# Designing a minibinder against CcmA

The target, cell shape determination protein CcmA from Bacillota: MAFGKKKEEVNFEKVETLIGVGTHIQGVISSQGTIRVDGTFSGEIKTQGDLVIGDSGAIEANIEARNVLVAGEIKGNLQVKGKIEITPSGKVIGDIKVKNLIVDEGATFKGSCLMDTGQAKTSAKPNIDEAAK

The starting 76-residue minibinder: DSEEELLFAELAEEFGLSGGRFRINEDQYEKIAKRFLRFIRRKYPGYSPEDRAILAEQMSARFLQFLQELQRAARQ

Backbone model:
């Protein structure tokens, strides 16, 4: 219980899944709630809630989440429904799809970002005049 | 492309994205995307609206790389 702690700047819901420091998992996580990773994980993460990667966390995965806070390292592609914030200690290598991108001073992001404005009515893939001529 | 890089530099300065930290929200993205689409329409006039959207998306990716290169250069 975080009695007397500064509440704070994190608007994520209560953490329901914690992968602690020194833990390594390879596989697929599916969740409805907020996940925090302080250890290492490889594979795929899918949650309806938020994802927090602590400064000791390292992930090599494709990620789907509501909001993401990155203080550790991520290698892979992220599909984020809301916002992603890469803190000064955070590092992301890969592509991000998100509505709001925040890259703090000192953070590292290598890859591309797709800004989803919420107007994506159709998810039809790019048809470079190959199917509809 | 030097025309594209000039536009990127203008946008970075205009929206305050040339510092060490940058934040791009939906409102700023919309304005930036309109500038990209205008640029694409002039440079690639034979493309469909769907193809222009794809080009704008790719241009946005290059813009984010440009911003981070500025960020790295300022720290080096």
């Amino acid at each position: 219980m975080a009695f007397g702690k500064k509440k704070e700047e994190v608007n994520f819901e209560k953490v329901e899944t914690l992968i602690g420091v020194g833990t390594h998992i390879q596989g697929v996580i599916s969740s409805q709630g907020t996940i925090r990773v302080d250890g290492t994980f490889s594979g795929e993460i899918k949650t309806q809630g938020d994802l927090v990667i602590g400064d000791s966390g390292a992930i090599e995965a494709n990620i789907e989440a509501r909001n993401v806070l990155v203080a550790g390292e991520i290698k892979g592609n992220l599909q984020v429904k809301g916002k992603i914030e890469i803190t000064p200690s955070g590092k992301v290598i890969g592509d991000i799809k998100v509505k709001n991108l925040i890259v703090d001073e000192g953070a590292t992001f290598k890859g591309s970002c797709l800004m989803d404005t919420g107007q994506a009515k159709t998810s039809a893939k790019p048809n470079i005049d190959e199917a509809a001529k | 492309d030097s025309e594209e890089e000039l536009l990127f530099a203008e946008l970075a300065e205009e929206f305050g994205l040339s510092g060490g930290r940058f934040r791009i929200n939906e409102d700023q993205y919309e304005k930036i995307a309109k500038r990209f689409l205008r640029f694409i329409r002039r440079k690639y006039p034979g493309y469909s609206p769907e193809d222009r959207a794809i080009l704008a998306e790719q241009m946005s990716a290059r813009f984010l790389q440009f911003l981070q290169e500025l960020q790295r250069a300022a720290r080096q």

The binder's strand pairs through Phe22 and Ile24 with the backbone of target Val103 and Leu101. Its second helix reaches target Met115, and its third lies across target Leu101, Phe109 and Ser112 to Leu114.

All structures and outcomes here are computed predictions, not measurements. Each mutant is made from, and compared with, the best design so far. Residues belong to the binder unless marked as the target's.

## The strand and neighbouring helices

What happens with methionine in place of Phe22, lysine in place of Glu26, serine in place of Ala61 and phenylalanine in place of Gln68?

The mutant ranks worse. The original residues meet target Val103, Asn100, Ser112 and Phe109, respectively. No reliable arrangement emerges for the mutant, so its contacts are unknown.

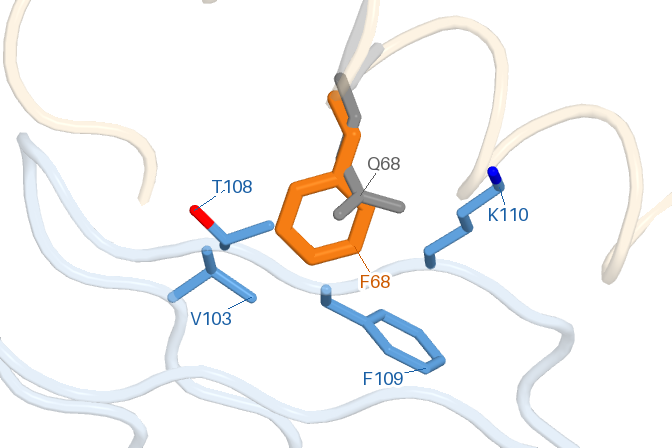
Phenylalanine (orange) in place of Gln68 (gray), overlaid on the earlier pose beside target Val103 and Phe109 (blue). In every panel, a dashed line is a polar contact in that particular model; the discussion ignores those that don't recur across predictions.

How about serine in place of Arg23 and glutamine in place of Glu57?

This ranks better, and both are kept. Ser23 only grazes target Ile102, where arginine rested, while position 57 moves from target Leu114 to Ser112. The binder shifts, bringing Glu26 against target Lys99. Shedding bulk or charge may allow a better fit.

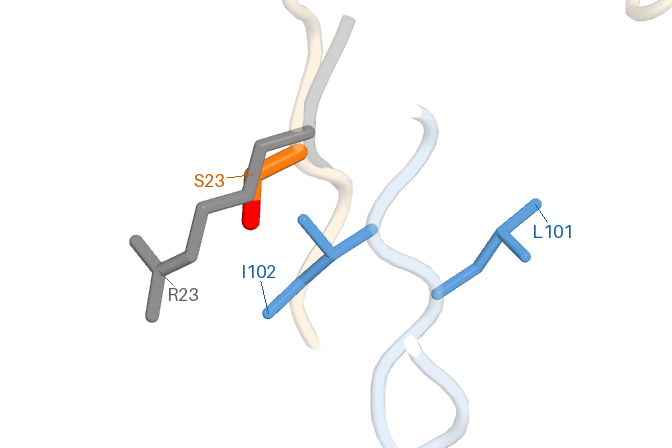
Serine in place of Arg23, near target Leu101 and Ile102.

What follows from aspartate in place of Tyr29, lysine in place of Gln57, methionine in place of Gln68 and phenylalanine in place of Gln71?

The design ranks far worse, with no dependable placement. Tyr29, Gln68 and Gln71 hydrogen-bond to the target's backbone, and Tyr29 also covers target Leu114 and Met115. Losing these interactions is a plausible cause.

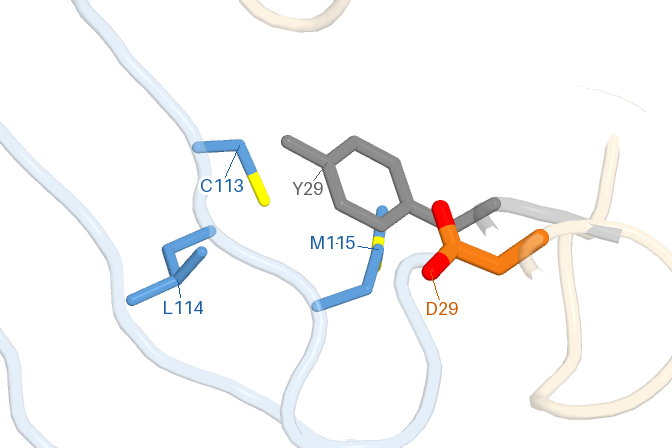
Aspartate in place of Tyr29, near target Leu114 and Met115.

## The middle of the third helix

What does alanine in place of Leu64 do?

It ranks worse. Leucine nestles against target Leu101, Phe109 and Cys113. The mutant's position is uncertain, but a methyl group is probably too small to cover this hydrophobic patch.

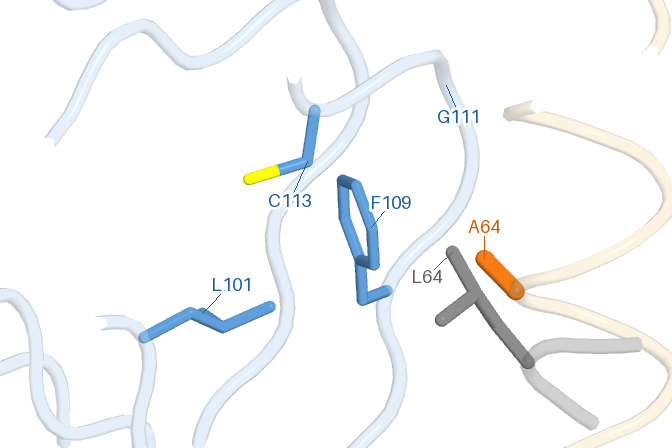
Alanine in place of Leu64, near target Leu101, Phe109 and Cys113.

And aspartate in place of Leu64?

This mutant ranks far worse and cannot be placed reliably. Beyond losing leucine's packing, it would presumably pay to strip water from a charge in nonpolar surroundings.

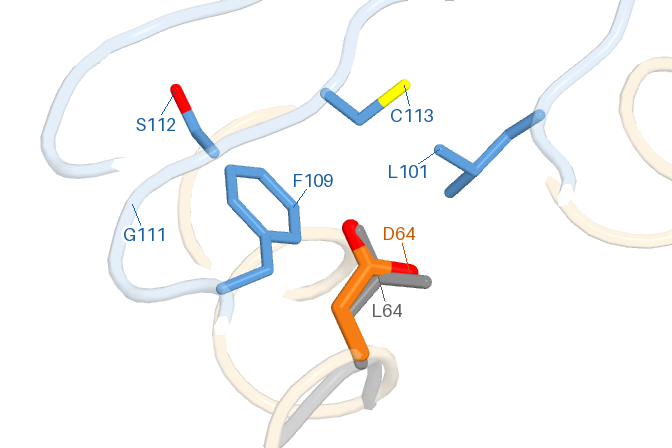
Aspartate in place of Leu64, overlaid on the earlier pose beside target Leu101 and Phe109.

## The paired strands and their surroundings

How does leucine in place of Ile24 fare?

It ranks about the same, so isoleucine stays. Both hydrogen-bond to target Leu101 backbone to backbone, and their similar size and hydrophobicity probably make the exchange tolerable.

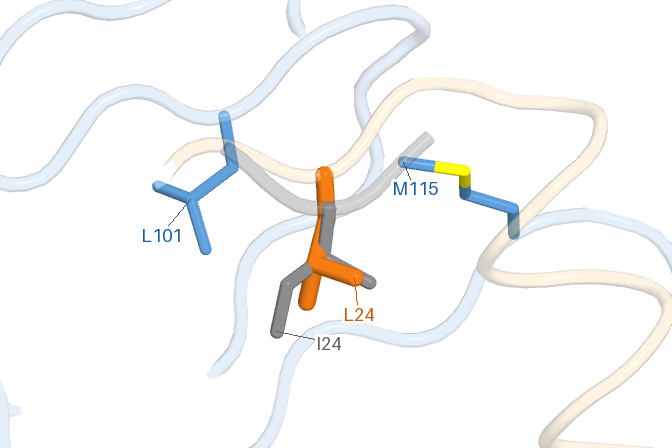
Leucine in place of Ile24, near target Leu101 and Met115.

What about glutamate in place of Gln71 and lysine in place of Arg75?

The ranking hardly moves, and neither is kept. As the binder shifts, position 71 trades hydrogen bonds to the backbone of target Val103 and Asp104 for bonding to target Gly106. Both positions still touch target Glu105, suggesting an even exchange.

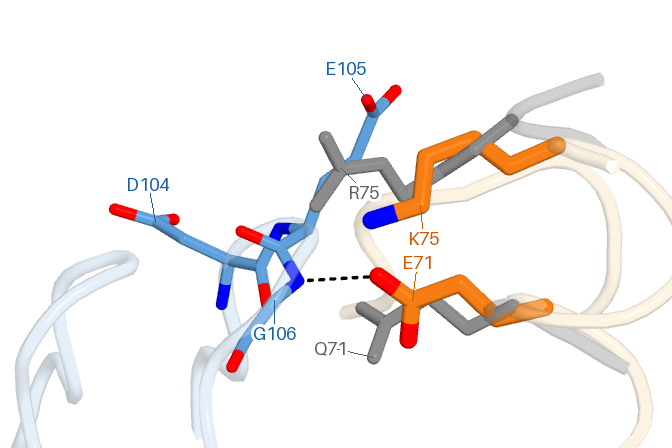
Glutamate in place of Gln71 and lysine in place of Arg75 near target Glu105 and Gly106, with the old binder overlaid on the new pose.

What comes of histidine in place of Arg21 and isoleucine in place of Gln68?

The pair ranks worse, leaving the complex uncertain. Arg21 forms salt bridges with target Glu85 and Asp104, which mostly neutral histidine would struggle to keep. Isoleucine's side chain cannot copy glutamine's hydrogen bond to target Phe109. Either loss could matter.

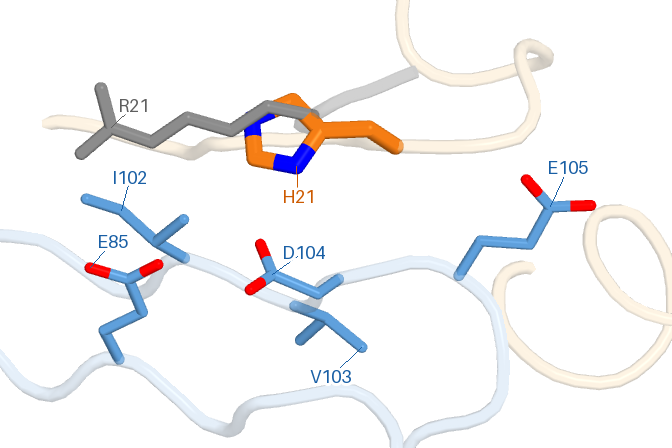
Histidine in place of Arg21, near target Glu85 and Asp104.

Where does glutamine in place of Ile24, with asparagine in place of Glu30, rank?

It ranks far worse, without a trustworthy pose. Glu30 has no lasting target contact, so suspicion falls on putting a polar side chain at position 24, beside hydrophobic target Leu101.

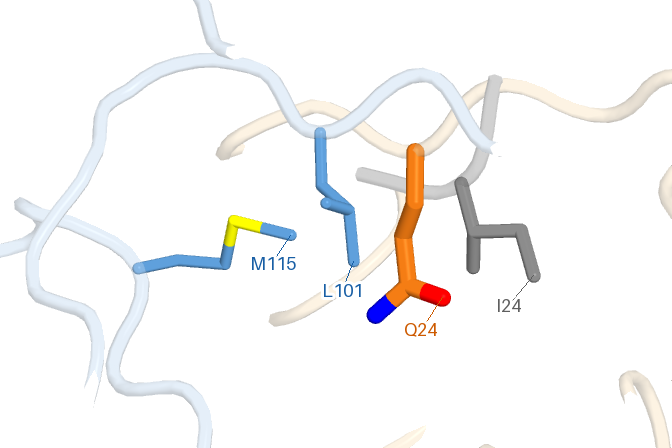
Glutamine in place of Ile24, near target Leu101 and Met115.

## The helix face along the target's strands

What happens with methionine in place of Ile24, threonine in place of Asn25 and tryptophan in place of Leu64?

Together they rank far worse. Ile24 and Leu64 both meet target Leu101, while Asn25 brushes target Lys99 and Asn100. Tryptophan may crowd the patch, but there is no reliable structure to check.

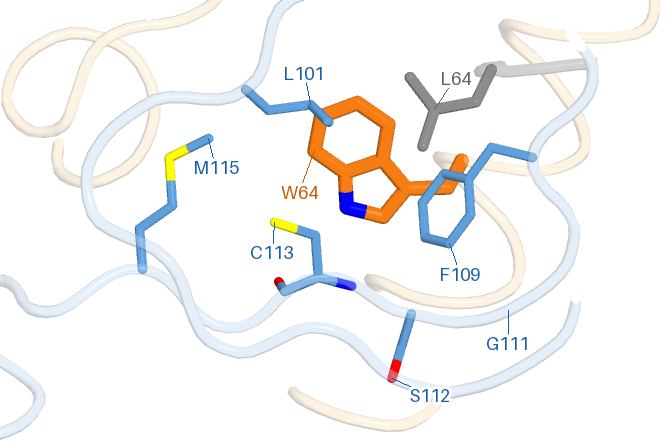
Tryptophan in place of Leu64, near target Leu101, Phe109 and Cys113.

How about glutamate in place of Leu64 and arginine in place of Gln65?

The mutant ranks far worse, and its contacts are unresolved. Gln65 only skims target Lys110, so charge in the hydrophobic patch is the likelier problem, as with aspartate.

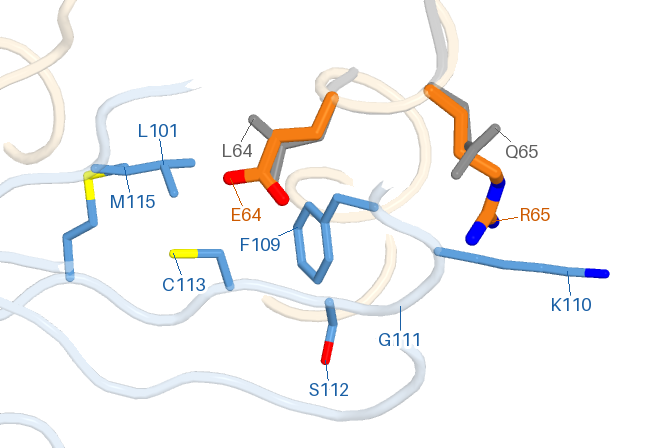
Glutamate in place of Leu64 and arginine in place of Gln65, overlaid on the earlier pose beside target Leu101, Phe109 and Lys110.

What follows from alanine in place of Lys34, phenylalanine in place of Tyr44 and methionine in place of Ser60?

The design ranks far better, and all three carry forward. Positions 34 and 44 make no consistent target contact, and position 60 grazes target Cys113 before and after. The binder shifts and Glu26 gains contact with target Met115, but contacts explain little of so large a gain.

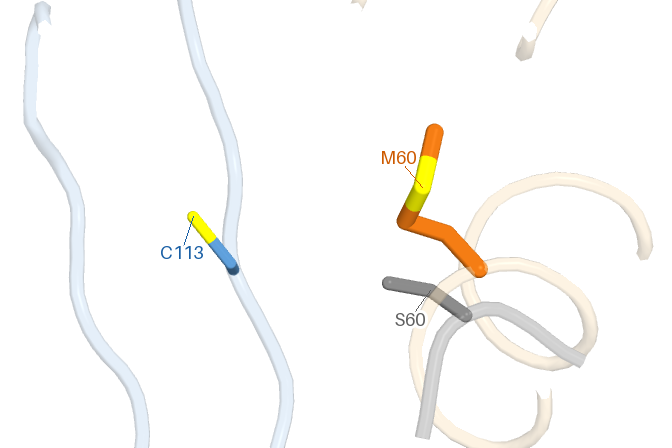
Methionine in place of Ser60, near target Cys113.

What does threonine in place of Ala61 do?

It ranks better and is kept. Alanine rests against target Ser112, whereas threonine only brushes that residue and target Gly111. Gln65 also loses a hydrogen bond to target Phe109, so the contacts leave this improvement unexplained.

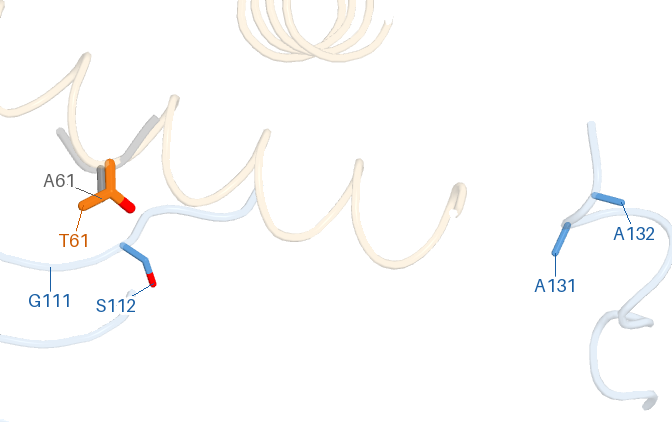
Threonine in place of Ala61, near target Gly111 and Ser112.

And valine in place of Phe22 with serine in place of Thr61?

This ranks far worse. Valine keeps the backbone pairing with target Val103 but loses the ring's packing there. Arg21 and Glu26 also lose packing against target Asp104 and Met115, respectively. Serine's new hydrogen bond to target Gly111 apparently cannot compensate.

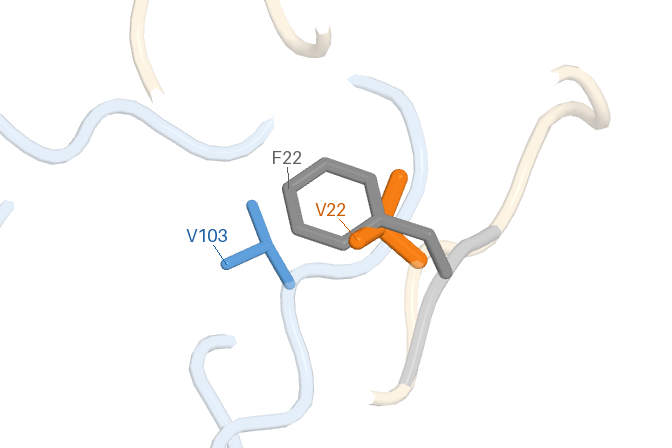
Valine in place of Phe22 near target Val103, with the old binder overlaid on the new pose.

## The helices and the target's loops

How do leucine in place of Gln68 and tyrosine in place of Gln71 fare?

They rank far worse. Leucine still touches target Phe109 but cannot bond to its backbone as glutamine does, and Arg75 loses packing against target Glu105. These losses seem to outweigh new hydrogen bonds from Tyr71 to target Gly106 and from Gln65 to target Phe109.

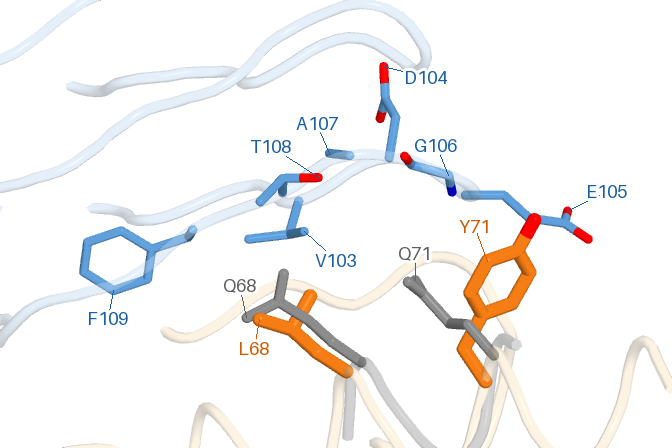
Leucine in place of Gln68 and tyrosine in place of Gln71, near target Glu105, Gly106 and Phe109.

What comes of aspartate in place of Asn25, alanine in place of Glu30, and methionine in place of both Ala33 and Leu55?

The mutant ranks better, and all four stay. Ala30 settles against target Thr117, which glutamate only skimmed. Position 25 still grazes target Lys99, whose charge may suit aspartate. Neither methionine touches the target consistently, and no single substitution can be credited.

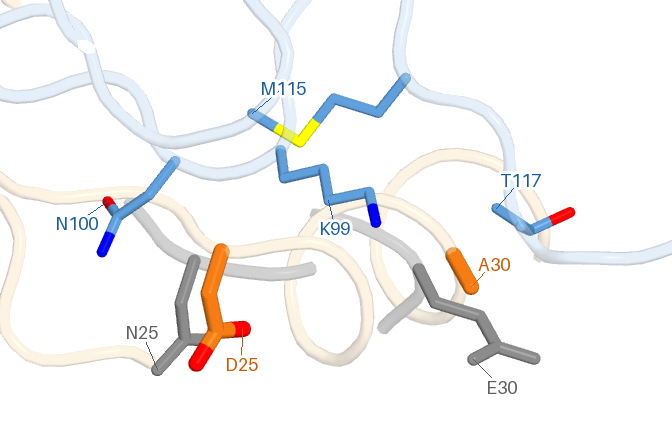
Aspartate in place of Asn25 and alanine in place of Glu30, near target Lys99 and Thr117.

What about phenylalanine in place of Met60, isoleucine in place of Leu64 and glutamate in place of Arg75?

The combination ranks far worse. Phe60 reaches target Met115 and Ile64 keeps leucine's partners, but reversing the charge at position 75 removes a salt bridge to target Glu105. Arg21, Ser23 and Glu26 also lose contacts, so the cost may be distributed.

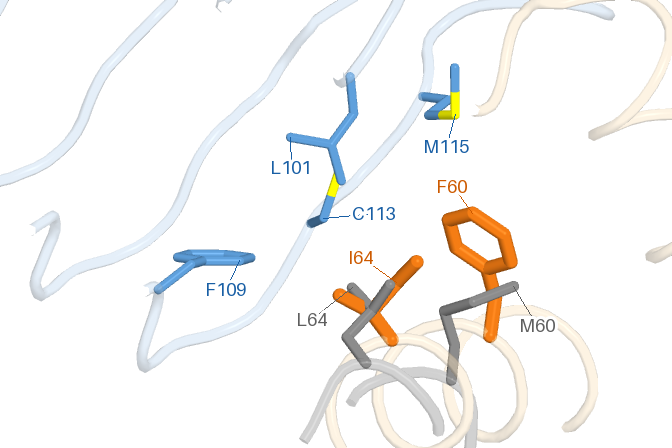
Isoleucine in place of Leu64 and phenylalanine in place of Met60, near target Leu101, Phe109 and Met115.

What happens with histidine in place of both Gly20 and Glu26, and phenylalanine in place of both Leu64 and Gln71?

The design ranks far worse. Both histidines preserve backbone pairing, but position 26 stops packing against target Lys99 and Met115. Phe64 adds contact with target Cys113, while Phe71 lies against acidic target Asp104 and Glu105 without glutamine's hydrogen bond to target Val103. The added aromatic contact apparently fails to repay these losses.

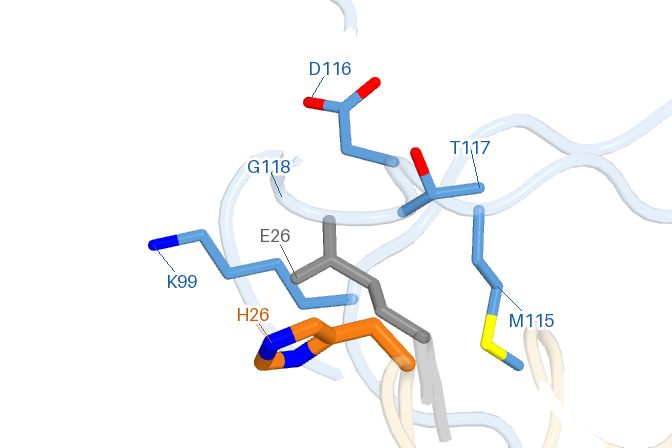
Histidine in place of Glu26, near target Lys99 and Met115.

## The whole interface

The best design overall ranks far better than the start and has a confidently predicted interface. It carries Ser23, Asp25, Ala30, Met33, Ala34, Phe44, Met55, Gln57, Met60 and Thr61.

Its sequence: DSEEELLFAELAEEFGLSGGRFSIDEDQYAKIMARFLRFIRRKFPGYSPEDRAIMAQQMMTRFLQFLQELQRAARQ

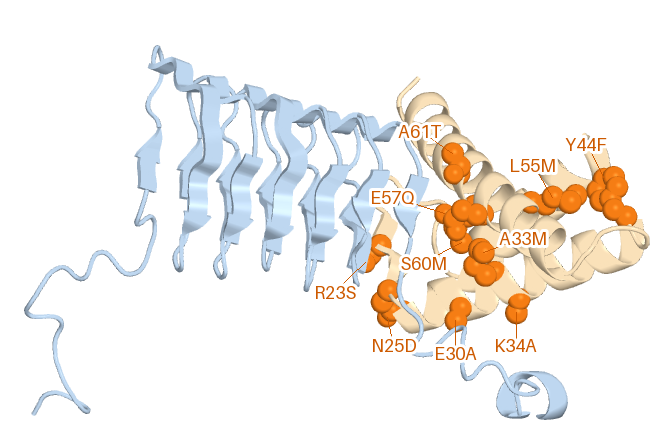
The final complex, with the target pale blue, the binder pale orange and side chains that differ from the start as orange spheres.

The predictions favor a strand paired along target Lys99 to Glu105, with an aromatic side chain at position 22 and isoleucine or leucine at 24. Leucine at 64 suits target Leu101 and Phe109, and threonine is preferred over alanine at 61.

Evidence elsewhere, as for Phe22, comes from grouped substitutions. It favors Arg21 and a positive residue at 75 facing the target's acids, and polar side chains at 57, 68 and 71 bonding to its backbone. It also supports small residues at 23 and 30, with Glu26 and Tyr29 against target Met115.

The predictions disfavor alanine or negative charge at 64 and, less certainly, aromatic bulk there, a polar residue at 24 or a nonpolar replacement for Gln68.